Researcher: The target is a DUF4325 domain-containing protein from Pseudomonadota, with this sequence: MKSLIEINISKQFSREPAGRFPTDGPFCGEIFRKEFLIPALAQGERVVVILDGTEGYGSSFLDESFGGLVRNEGFNSEELHRRITIVSQEDESLSEEVWDYVDTAKPRAK

The starting binder is a nanobody, numbered sequentially along its chain: QVQLQESGGGLVQPGGSLRLSCAASGTDFPLFGMGWYRQAPGKERELVASIIASFLTNYAESVEGRFTISRDNVKNTLYLQMNSLKPEDTAMYYCRDEPSDSWGQGTQVTVSS

Folding the sequences together gives this model.
């Protein structure tokens, strides 16, 4: 297991992330969560997610990407705060928005 | 930095087959969106095939039904299976990591009798 894994959304996923589910398009939050966040959390003790360099973020993308970790993937907010760092120098409010989604999310029944 | 290296090109007769490979290194993840492009002498580089999220494939009309893009996430390698090759498929073939706009150096495919 690596000590630190870095994800750069604009360089590795999309410059125009958008939407919640694959029916919204391939650059959606569910796909980002499953293809990047889950593997990174499985392989690294700490994960840095860089939000800078995109055309922006919608609430659906951020909520499904990060809130979905709690709702669908079995993580809790305390663990995610300890393991994930959000870097958003272009718009610092995005980090606050991400943590709001994580902190208010509730596990879903399967 | 993502680094890409193509291989598998060569000289083949019309109707023949080739399999191109593109090995990726310098990343902790399988590359999310990748494509094959080609450029014939005196022509513009054009998209041949792309794959996004391991399943969303697109093909240029001129190669649909003859070429198949695929990937191996364990080896972090992109493939292009080229069947029923025609002289107009002659070109330098490049792989690209779409999000980072990183390119390989290319592999030559020549289809000639």
């Amino acid at each position: 297991m690596k000590s630190l894994i870095e994800i750069n959304i604009s360089k590795q996923f999309s410059r125009e992330p958008a939407g919640r589910f694959p029916t919204d398009g391939p650059f959606c939050g569910e796909i980002f969560r499953k293809e990047f966040l889950i593997p990174a959390l499985a392989q690294g003790e700490r994960v840095v997610v860089i939000l800078d360099g995109t055309e922006g973020y919608g609430s659906s993308f951020l909520d499904e990407s990060f809130g979905g970790l709690v709702r669908n993937e079995g993580f809790n907010s305390e663990e995610l705060h300890r393991r994930i760092t959000i870097v958003s120098q272009e718009d610092e409010s995005l980090s606050e928005e991400v943590w709001d989604y994580v902190d208010t999310a509730k596990p879903r029944a399967k | 930095q993502v680094q890409l290296q193509e291989s598998g090109g060569g000289l083949v007769q019309p109707g023949g087959s080739l399999r191109l490979s593109c090995a990726a290194s310098g990343t902790d993840f399988p590359l999310f969106g990748m494509g094959w492009y080609r450029q014939a002498p005196g022509k513009e580089r054009e998209l041949v095939a792309s794959i996004i999220a391991s399943f969303l494939t697109n093909y240029a009309e001129s190669v649909e039904g003859r070429f198949t893009i695929s990937r191996d996430n364990v080896k972090n390698t992109l493939y292009l299976q080229m069947n029923s090759l025609k002289p107009e498929d002659t070109a330098m073939y490049y792989c690209r990591d779409e999000p980072s706009d990183s390119w390989g150096q290319g592999t030559q495919v020549t289809v000639s009798s």

Modeller: The structures and binding effects we discuss are all computed predictions, not experimental measurements.

Researcher: Take Asp28Val first. The binder's Asp28, in CDR1, forms a salt bridge with the target's Lys2. What does valine do?

Modeller: It is predicted to diminish binding, so the starting design remains our template. The mutant has no reliable placement on the target. Valine is uncharged, and losing the attraction to the lysine is the likely cost.

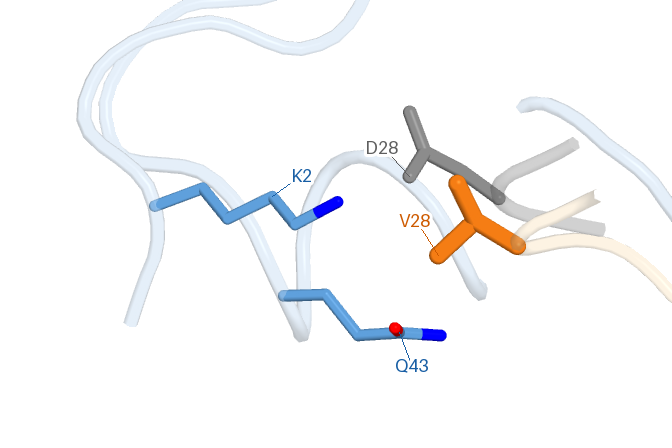
Asp28Val near the target's Lys2 and Gln43, with the old side chain in gray, the new one in orange and target residues in blue. These views use one predicted model apiece and draw its polar contacts as dashes; the discussion ignores those that don't recur across predictions.

Researcher: Next door, the binder's Phe29 rests against the target's Ile5 and Ile7, on a strand, and Ala40, on a helix. How does Phe29Thr fare?

Modeller: This edit is computed to be unfavorable. The pose becomes uncertain, so I can only infer that threonine is too small and polar to cover that hydrophobic patch.

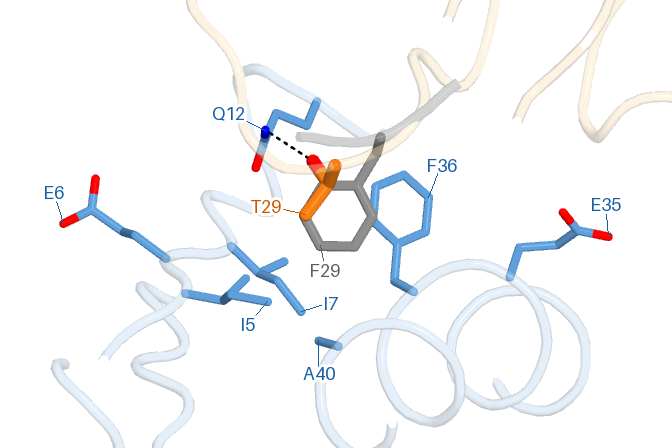
Phe29Thr with target residues including Ile5, Ile7 and Ala40.

Researcher: In CDR3, Pro99 lies against the target's Gln12 and Phe13, and its backbone hydrogen-bonds to Arg15. What about Pro99Leu?

Modeller: Expect a weaker binder, with no well-defined pose. Proline's ring restricts the backbone, and leucine may leave the loop less ready to meet the target.

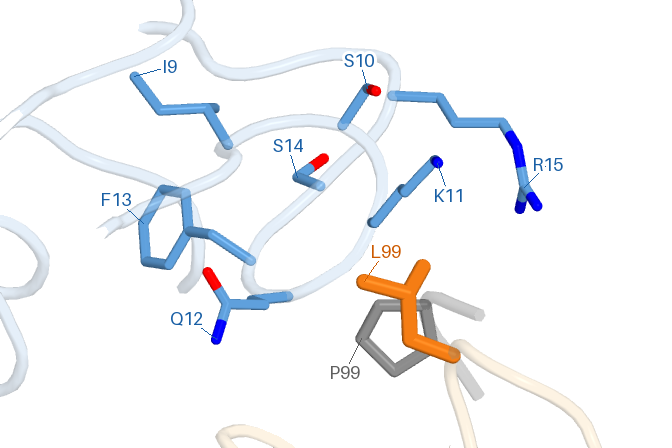
Pro99Leu beside the target's Gln12, Phe13, Arg15 and their neighbors.

Researcher: Back to Phe29 and its contacts with the target's Ile5, Ile7 and Ala40. Phe29Tyr keeps the ring and adds a hydroxyl.

Modeller: That is predicted to impair binding, and the complex cannot be modelled with confidence. The hydroxyl may crowd the site, or be shielded from water without finding a hydrogen-bond partner.

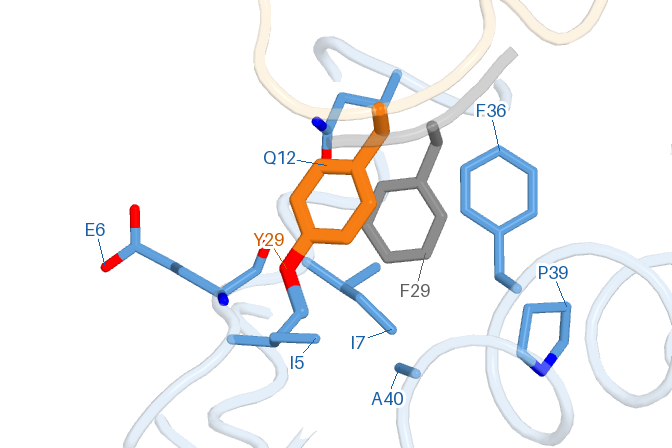
Phe29Tyr among target residues including Ile5, Ile7, Phe36 and Ala40.

Researcher: The binder's Leu56, in CDR2, touches Pro26 in a target loop. What happens with Leu56Met?

Modeller: The edit is predicted to improve binding, and this mutant becomes the template. Met56 sits against the same Pro26. Its unbranched, flexible chain might fit the proline ring more comfortably, but the contacts alone do not explain the gain.

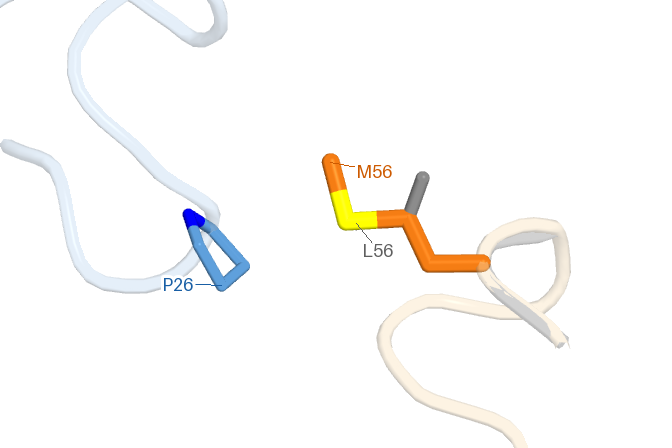
Leu56Met next to the target's Pro26.

Researcher: And if Met56Gln replaces that methionine on the target's Pro26 with a polar chain of similar length?

Modeller: Predicted binding is essentially unchanged, and the template keeps methionine. Gln56 only grazes Pro26, so close hydrophobic packing seems dispensable here. That is also a reason not to credit methionine's advantage over leucine to packing alone.

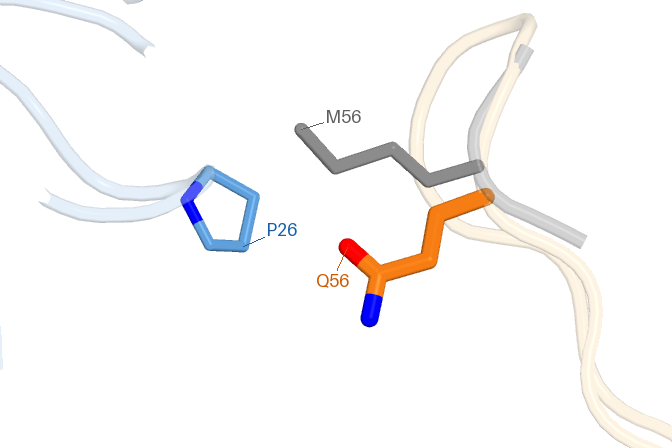
Met56Gln alongside the target's Pro26.

Researcher: Asp28Leu puts a larger hydrophobic side chain in place of the aspartate paired with the target's Lys2. What is the result?

Modeller: It is expected to be a much weaker binder, and it settles into no dependable pose. Like valine, leucine offers nothing to the lysine's positive charge, and extra nonpolar surface apparently cannot compensate.

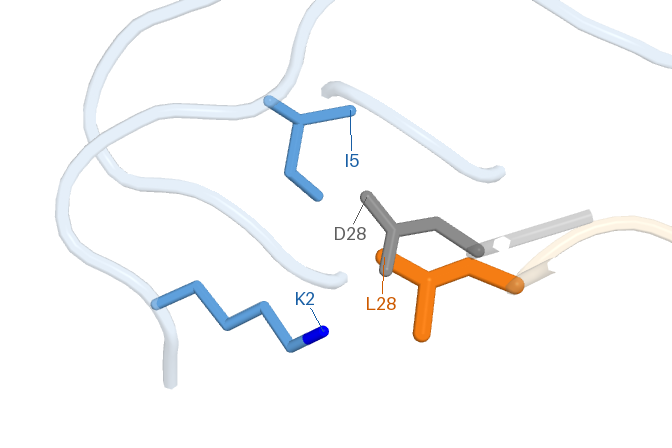
Asp28Leu near the target's Lys2 and Ile5.

Researcher: In the template, Pro99 contacts the target's Gln12 and Phe13. How does the compact substitution Pro99Val compare?

Modeller: It is computed to be unfavorable. Val99 keeps both neighbors and also reaches the target's Lys11, so touching more of the target does not account for the outcome. Taken with leucine, this suggests that proline's shape or backbone restraint matters more than hydrophobicity.

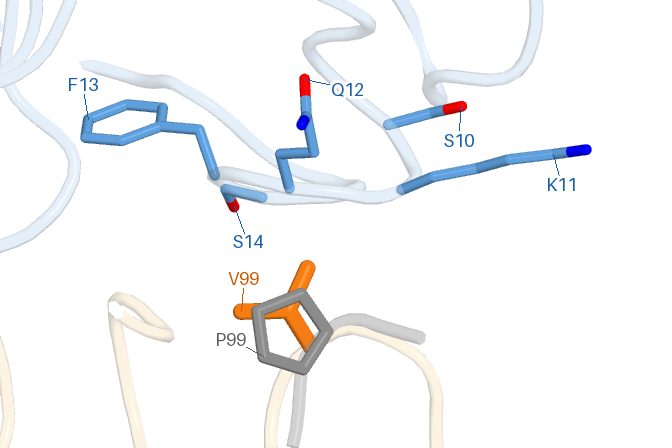
Pro99Val beside the target's Lys11, Gln12, Phe13 and flanking serines.

Researcher: The binder's Phe55, in CDR2, just brushes the target's Ile31. What does Phe55Trp change?

Modeller: The computed effect is about neutral, and phenylalanine stays. Trp55 makes the same glancing contact with Ile31. This position probably lies at the rim of the interface, where a larger ring finds little more to cover.

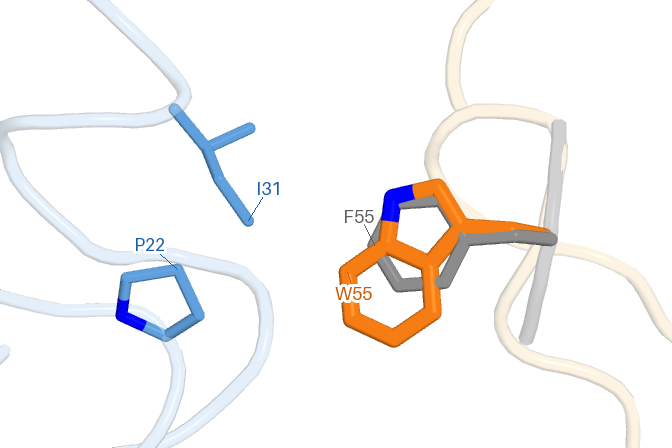
Phe55Trp with the target's Pro22 and Ile31.

Researcher: The binder's Phe32, in CDR1, nestles among the target's Phe13, Phe27, Ile31 and Phe36. What about the same enlargement there, Phe32Trp?

Modeller: That is predicted to diminish binding sharply, leaving no trustworthy pose. Those target residues appear to form a hydrophobic pocket that suits a phenyl ring, and tryptophan's fused rings are probably too bulky for it.

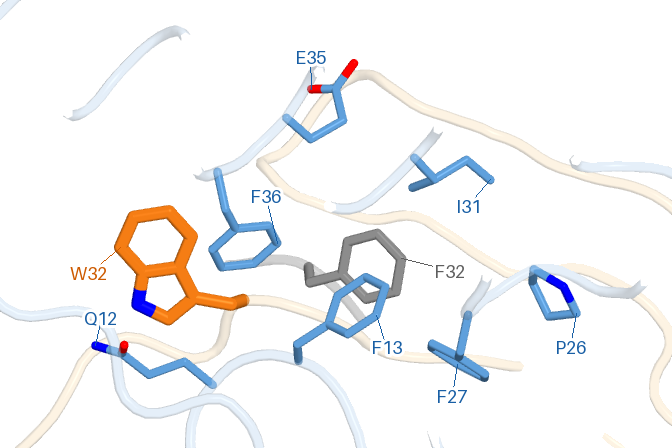
Phe32Trp amid target residues including Phe13, Phe27, Ile31 and Phe36.

Researcher: Ser100, in the binder's CDR3, makes a backbone-to-backbone hydrogen bond with the target's Lys11. Ser100Thr adds just a methyl group.

Modeller: The edit is computed to be strongly unfavorable, and the binder's placement becomes unclear. Threonine has the same backbone groups, so the effect is probably indirect. Branching next to the main chain could shift the loop or obstruct the close approach that bond needs.

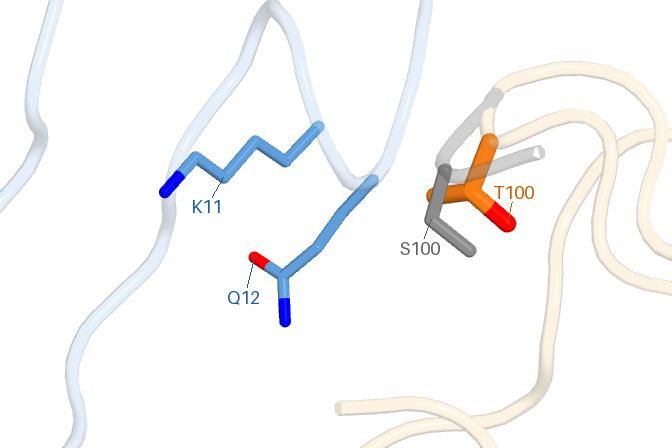
Ser100Thr next to the target's Lys11 and Gln12.

Researcher: The template's Phe29 contacts the target's Ile5, Ile7, Phe36 and Ala40. How does Phe29Leu do?

Modeller: It is predicted to boost binding, and it joins Met56 in the new template. Leu29 gives up Ile5, retains Ile7, Phe36 and Ala40, and picks up the target's Pro39. The binder's Phe32 also gains contact with the target's Glu35. Leucine stays fully nonpolar, unlike threonine or tyrosine, and its smaller, branched shape may let CDR1 settle better against the helix.

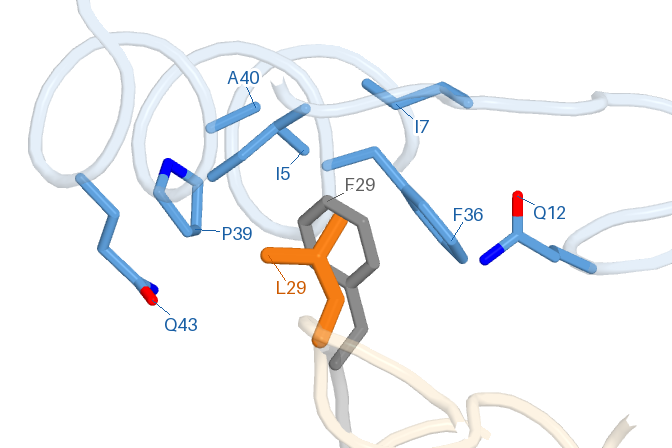
Phe29Leu with target residues including Ile5, Ile7, Phe36, Pro39 and Ala40.

Researcher: With Leu29 in place, Phe32 touches the target's Phe13, Phe27, Ile31, Glu35 and Phe36. What does Phe32Trp do in this setting?

Modeller: Again the mutant is expected to be a far weaker binder, without a convincing pose. Shrinking the nearby side chain does not seem to make room for tryptophan, which points to a limit set by the pocket itself.

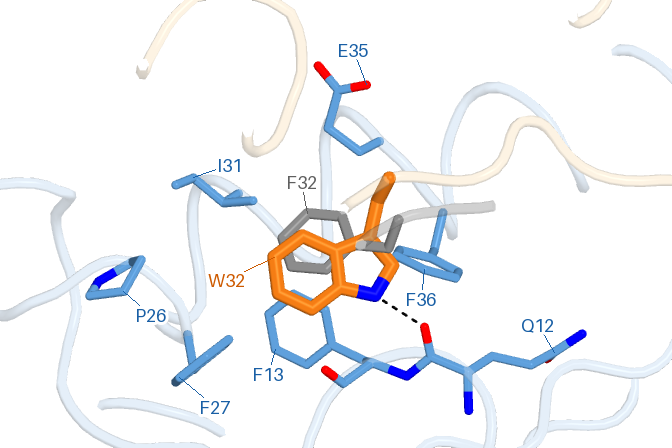
Phe32Trp in the Leu29 template, with target residues including Phe13, Phe27, Ile31, Glu35 and Phe36.

Researcher: Ser100 now rests against the target's Lys11 as well as sharing the backbone hydrogen bond. What about Ser100Pro?

Modeller: A large loss of binding is predicted, and the arrangement of the complex is uncertain. Proline removes the backbone NH and restricts the chain's angles, either of which could disrupt the pairing with Lys11. Together with threonine, it suggests that this spot needs a small, unhindered residue.

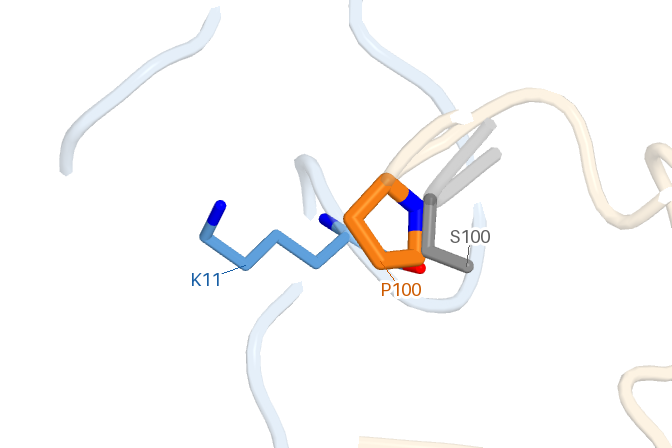
Ser100Pro near the target's Lys11, with the mutant overlaid on the template's pose.

Researcher: The binder's Leu29 sits against the target's Ile7, Phe36, Pro39 and Ala40. How does Leu29Arg fare?

Modeller: It is predicted to impair binding severely, and no clear pose emerges. Arginine would bring a long, charged side chain into a nonpolar site, probably at a high cost in lost hydration. Of the residues tried here, the purely hydrophobic ones do best.

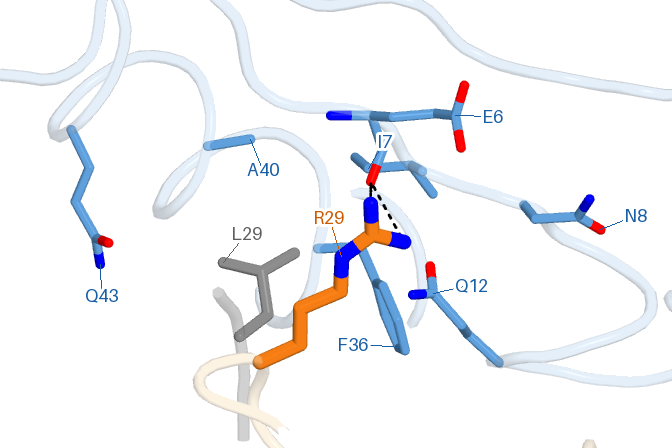
Leu29Arg among target residues including Ile7, Phe36, Ala40 and Gln43.

Researcher: Phe32Met swaps the ring lying among the target's Phe13, Phe27, Ile31, Glu35 and Phe36 for a flexible hydrophobic chain. What follows?

Modeller: The computed effect is highly unfavorable, with no reliable binding geometry. Methionine probably cannot reproduce the flat ring's fit among the target's aromatic residues. Since tryptophan also does poorly, the pocket seems to select for shape and size as well as hydrophobicity.

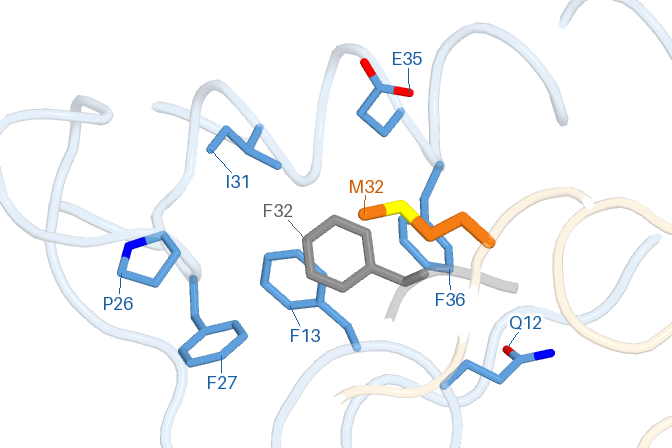
Phe32Met with target residues including Phe13, Phe27, Ile31 and Phe36.

Researcher: The binder's Asp28 lies against the target's Lys2 and forms the salt bridge with it. What does Asp28Tyr do?

Modeller: Binding is predicted to diminish greatly. Tyr28 still leans on Lys2, but the salt bridge is gone. Valine, leucine and tyrosine differ in shape and all lack a negative charge, which makes that charge the likeliest requirement.

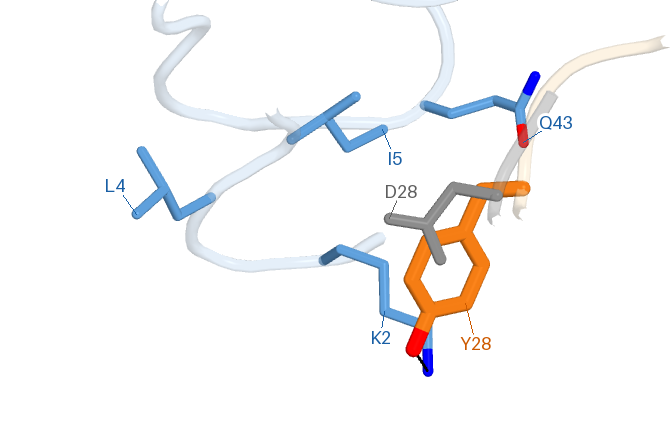
Asp28Tyr near the target's Lys2, Leu4, Ile5 and Gln43.

Researcher: Thr27, in the binder's CDR1, has only a faint contact with the target's Gln12. What about Thr27Asn?

Modeller: This mutant is expected to be a much weaker binder, and its pose is unresolved. So slight a contact does not explain so large a loss. Threonine may help shape the loop that presents Asp28 and Leu29, though that is conjecture.

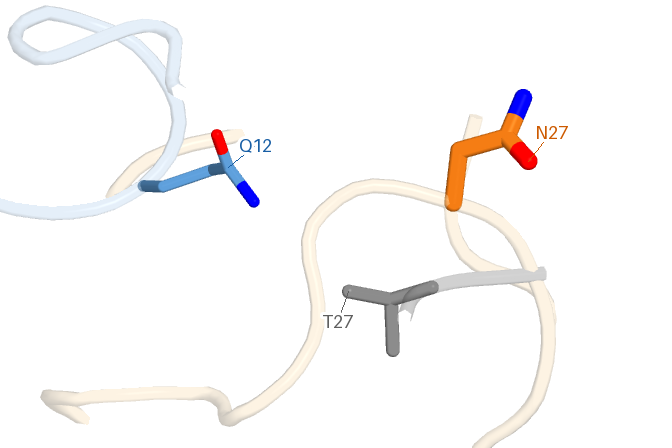
Thr27Asn beside the target's Gln12, with the mutant superimposed on the template's pose.

Researcher: The binder's Gly33, also in CDR1, has no consistent contact with the target. What happens with Gly33Tyr?

Modeller: The edit is predicted to boost binding greatly, and the mutant becomes the template. Tyr33 lies against the target's Phe27, which the binder's Phe32 and Ile52 also touch. The new ring probably fills space that glycine leaves empty and extends the aromatic cluster. Replacing glycine could also steady the backbone.

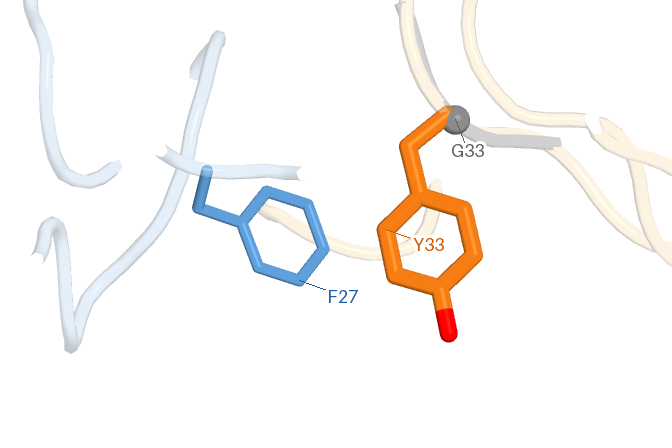
Gly33Tyr next to the target's Phe27.

Researcher: Which design is best overall?

Modeller: The one carrying Phe29Leu, Gly33Tyr and Leu56Met. It has a confidently modelled interface and is expected to be a far stronger binder than the starting design. Its sequence is: QVQLQESGGGLVQPGGSLRLSCAASGTDLPLFYMGWYRQAPGKERELVASIIASFMTNYAESVEGRFTISRDNVKNTLYLQMNSLKPEDTAMYYCRDEPSDSWGQGTQVTVSS

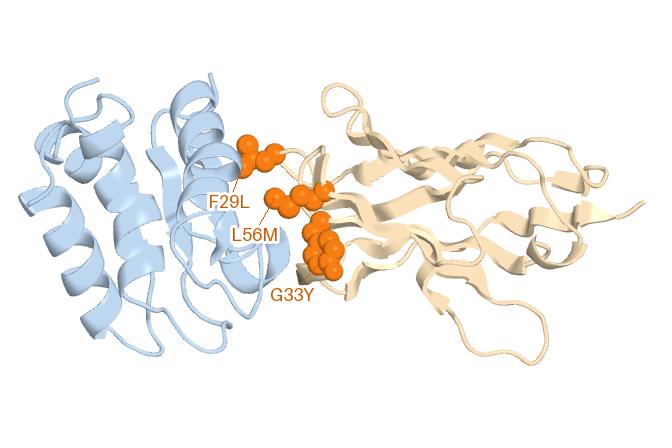
The whole final complex, with the target in pale blue, the binder in pale orange and the side chains that differ from the start as orange spheres.

Researcher: So what does this target want from a binder?

Modeller: The predictions favor a closely fitted hydrophobic center supplied by CDR1. Binder position 32 suits phenylalanine, in the pocket around the target's Phe13, Phe27, Ile31 and Phe36. Position 33 benefits from tyrosine against the target's Phe27, and position 29 prefers leucine against Ile7, Phe36, Pro39 and Ala40.

Around that center, they favor keeping the binder's Asp28 for its salt bridge to the target's Lys2, along with Pro99 and Ser100 along the target's Lys11 to Phe13. In CDR2, the binder's Ile52 touches the target's Pro26 and Phe27, but no edit probes its importance. Positions 55 and 56 look more permissive, with phenylalanine or tryptophan comparable at 55, and methionine or glutamine at 56.

The predictions argue against removing the charge at binder position 28, putting polar or charged groups at 29, and using a bulkier ring or a flexible chain at 32. They also discourage trading Pro99 for leucine or valine, Ser100 for threonine or proline, and Thr27 for asparagine, where small changes may disturb how the loops meet the target.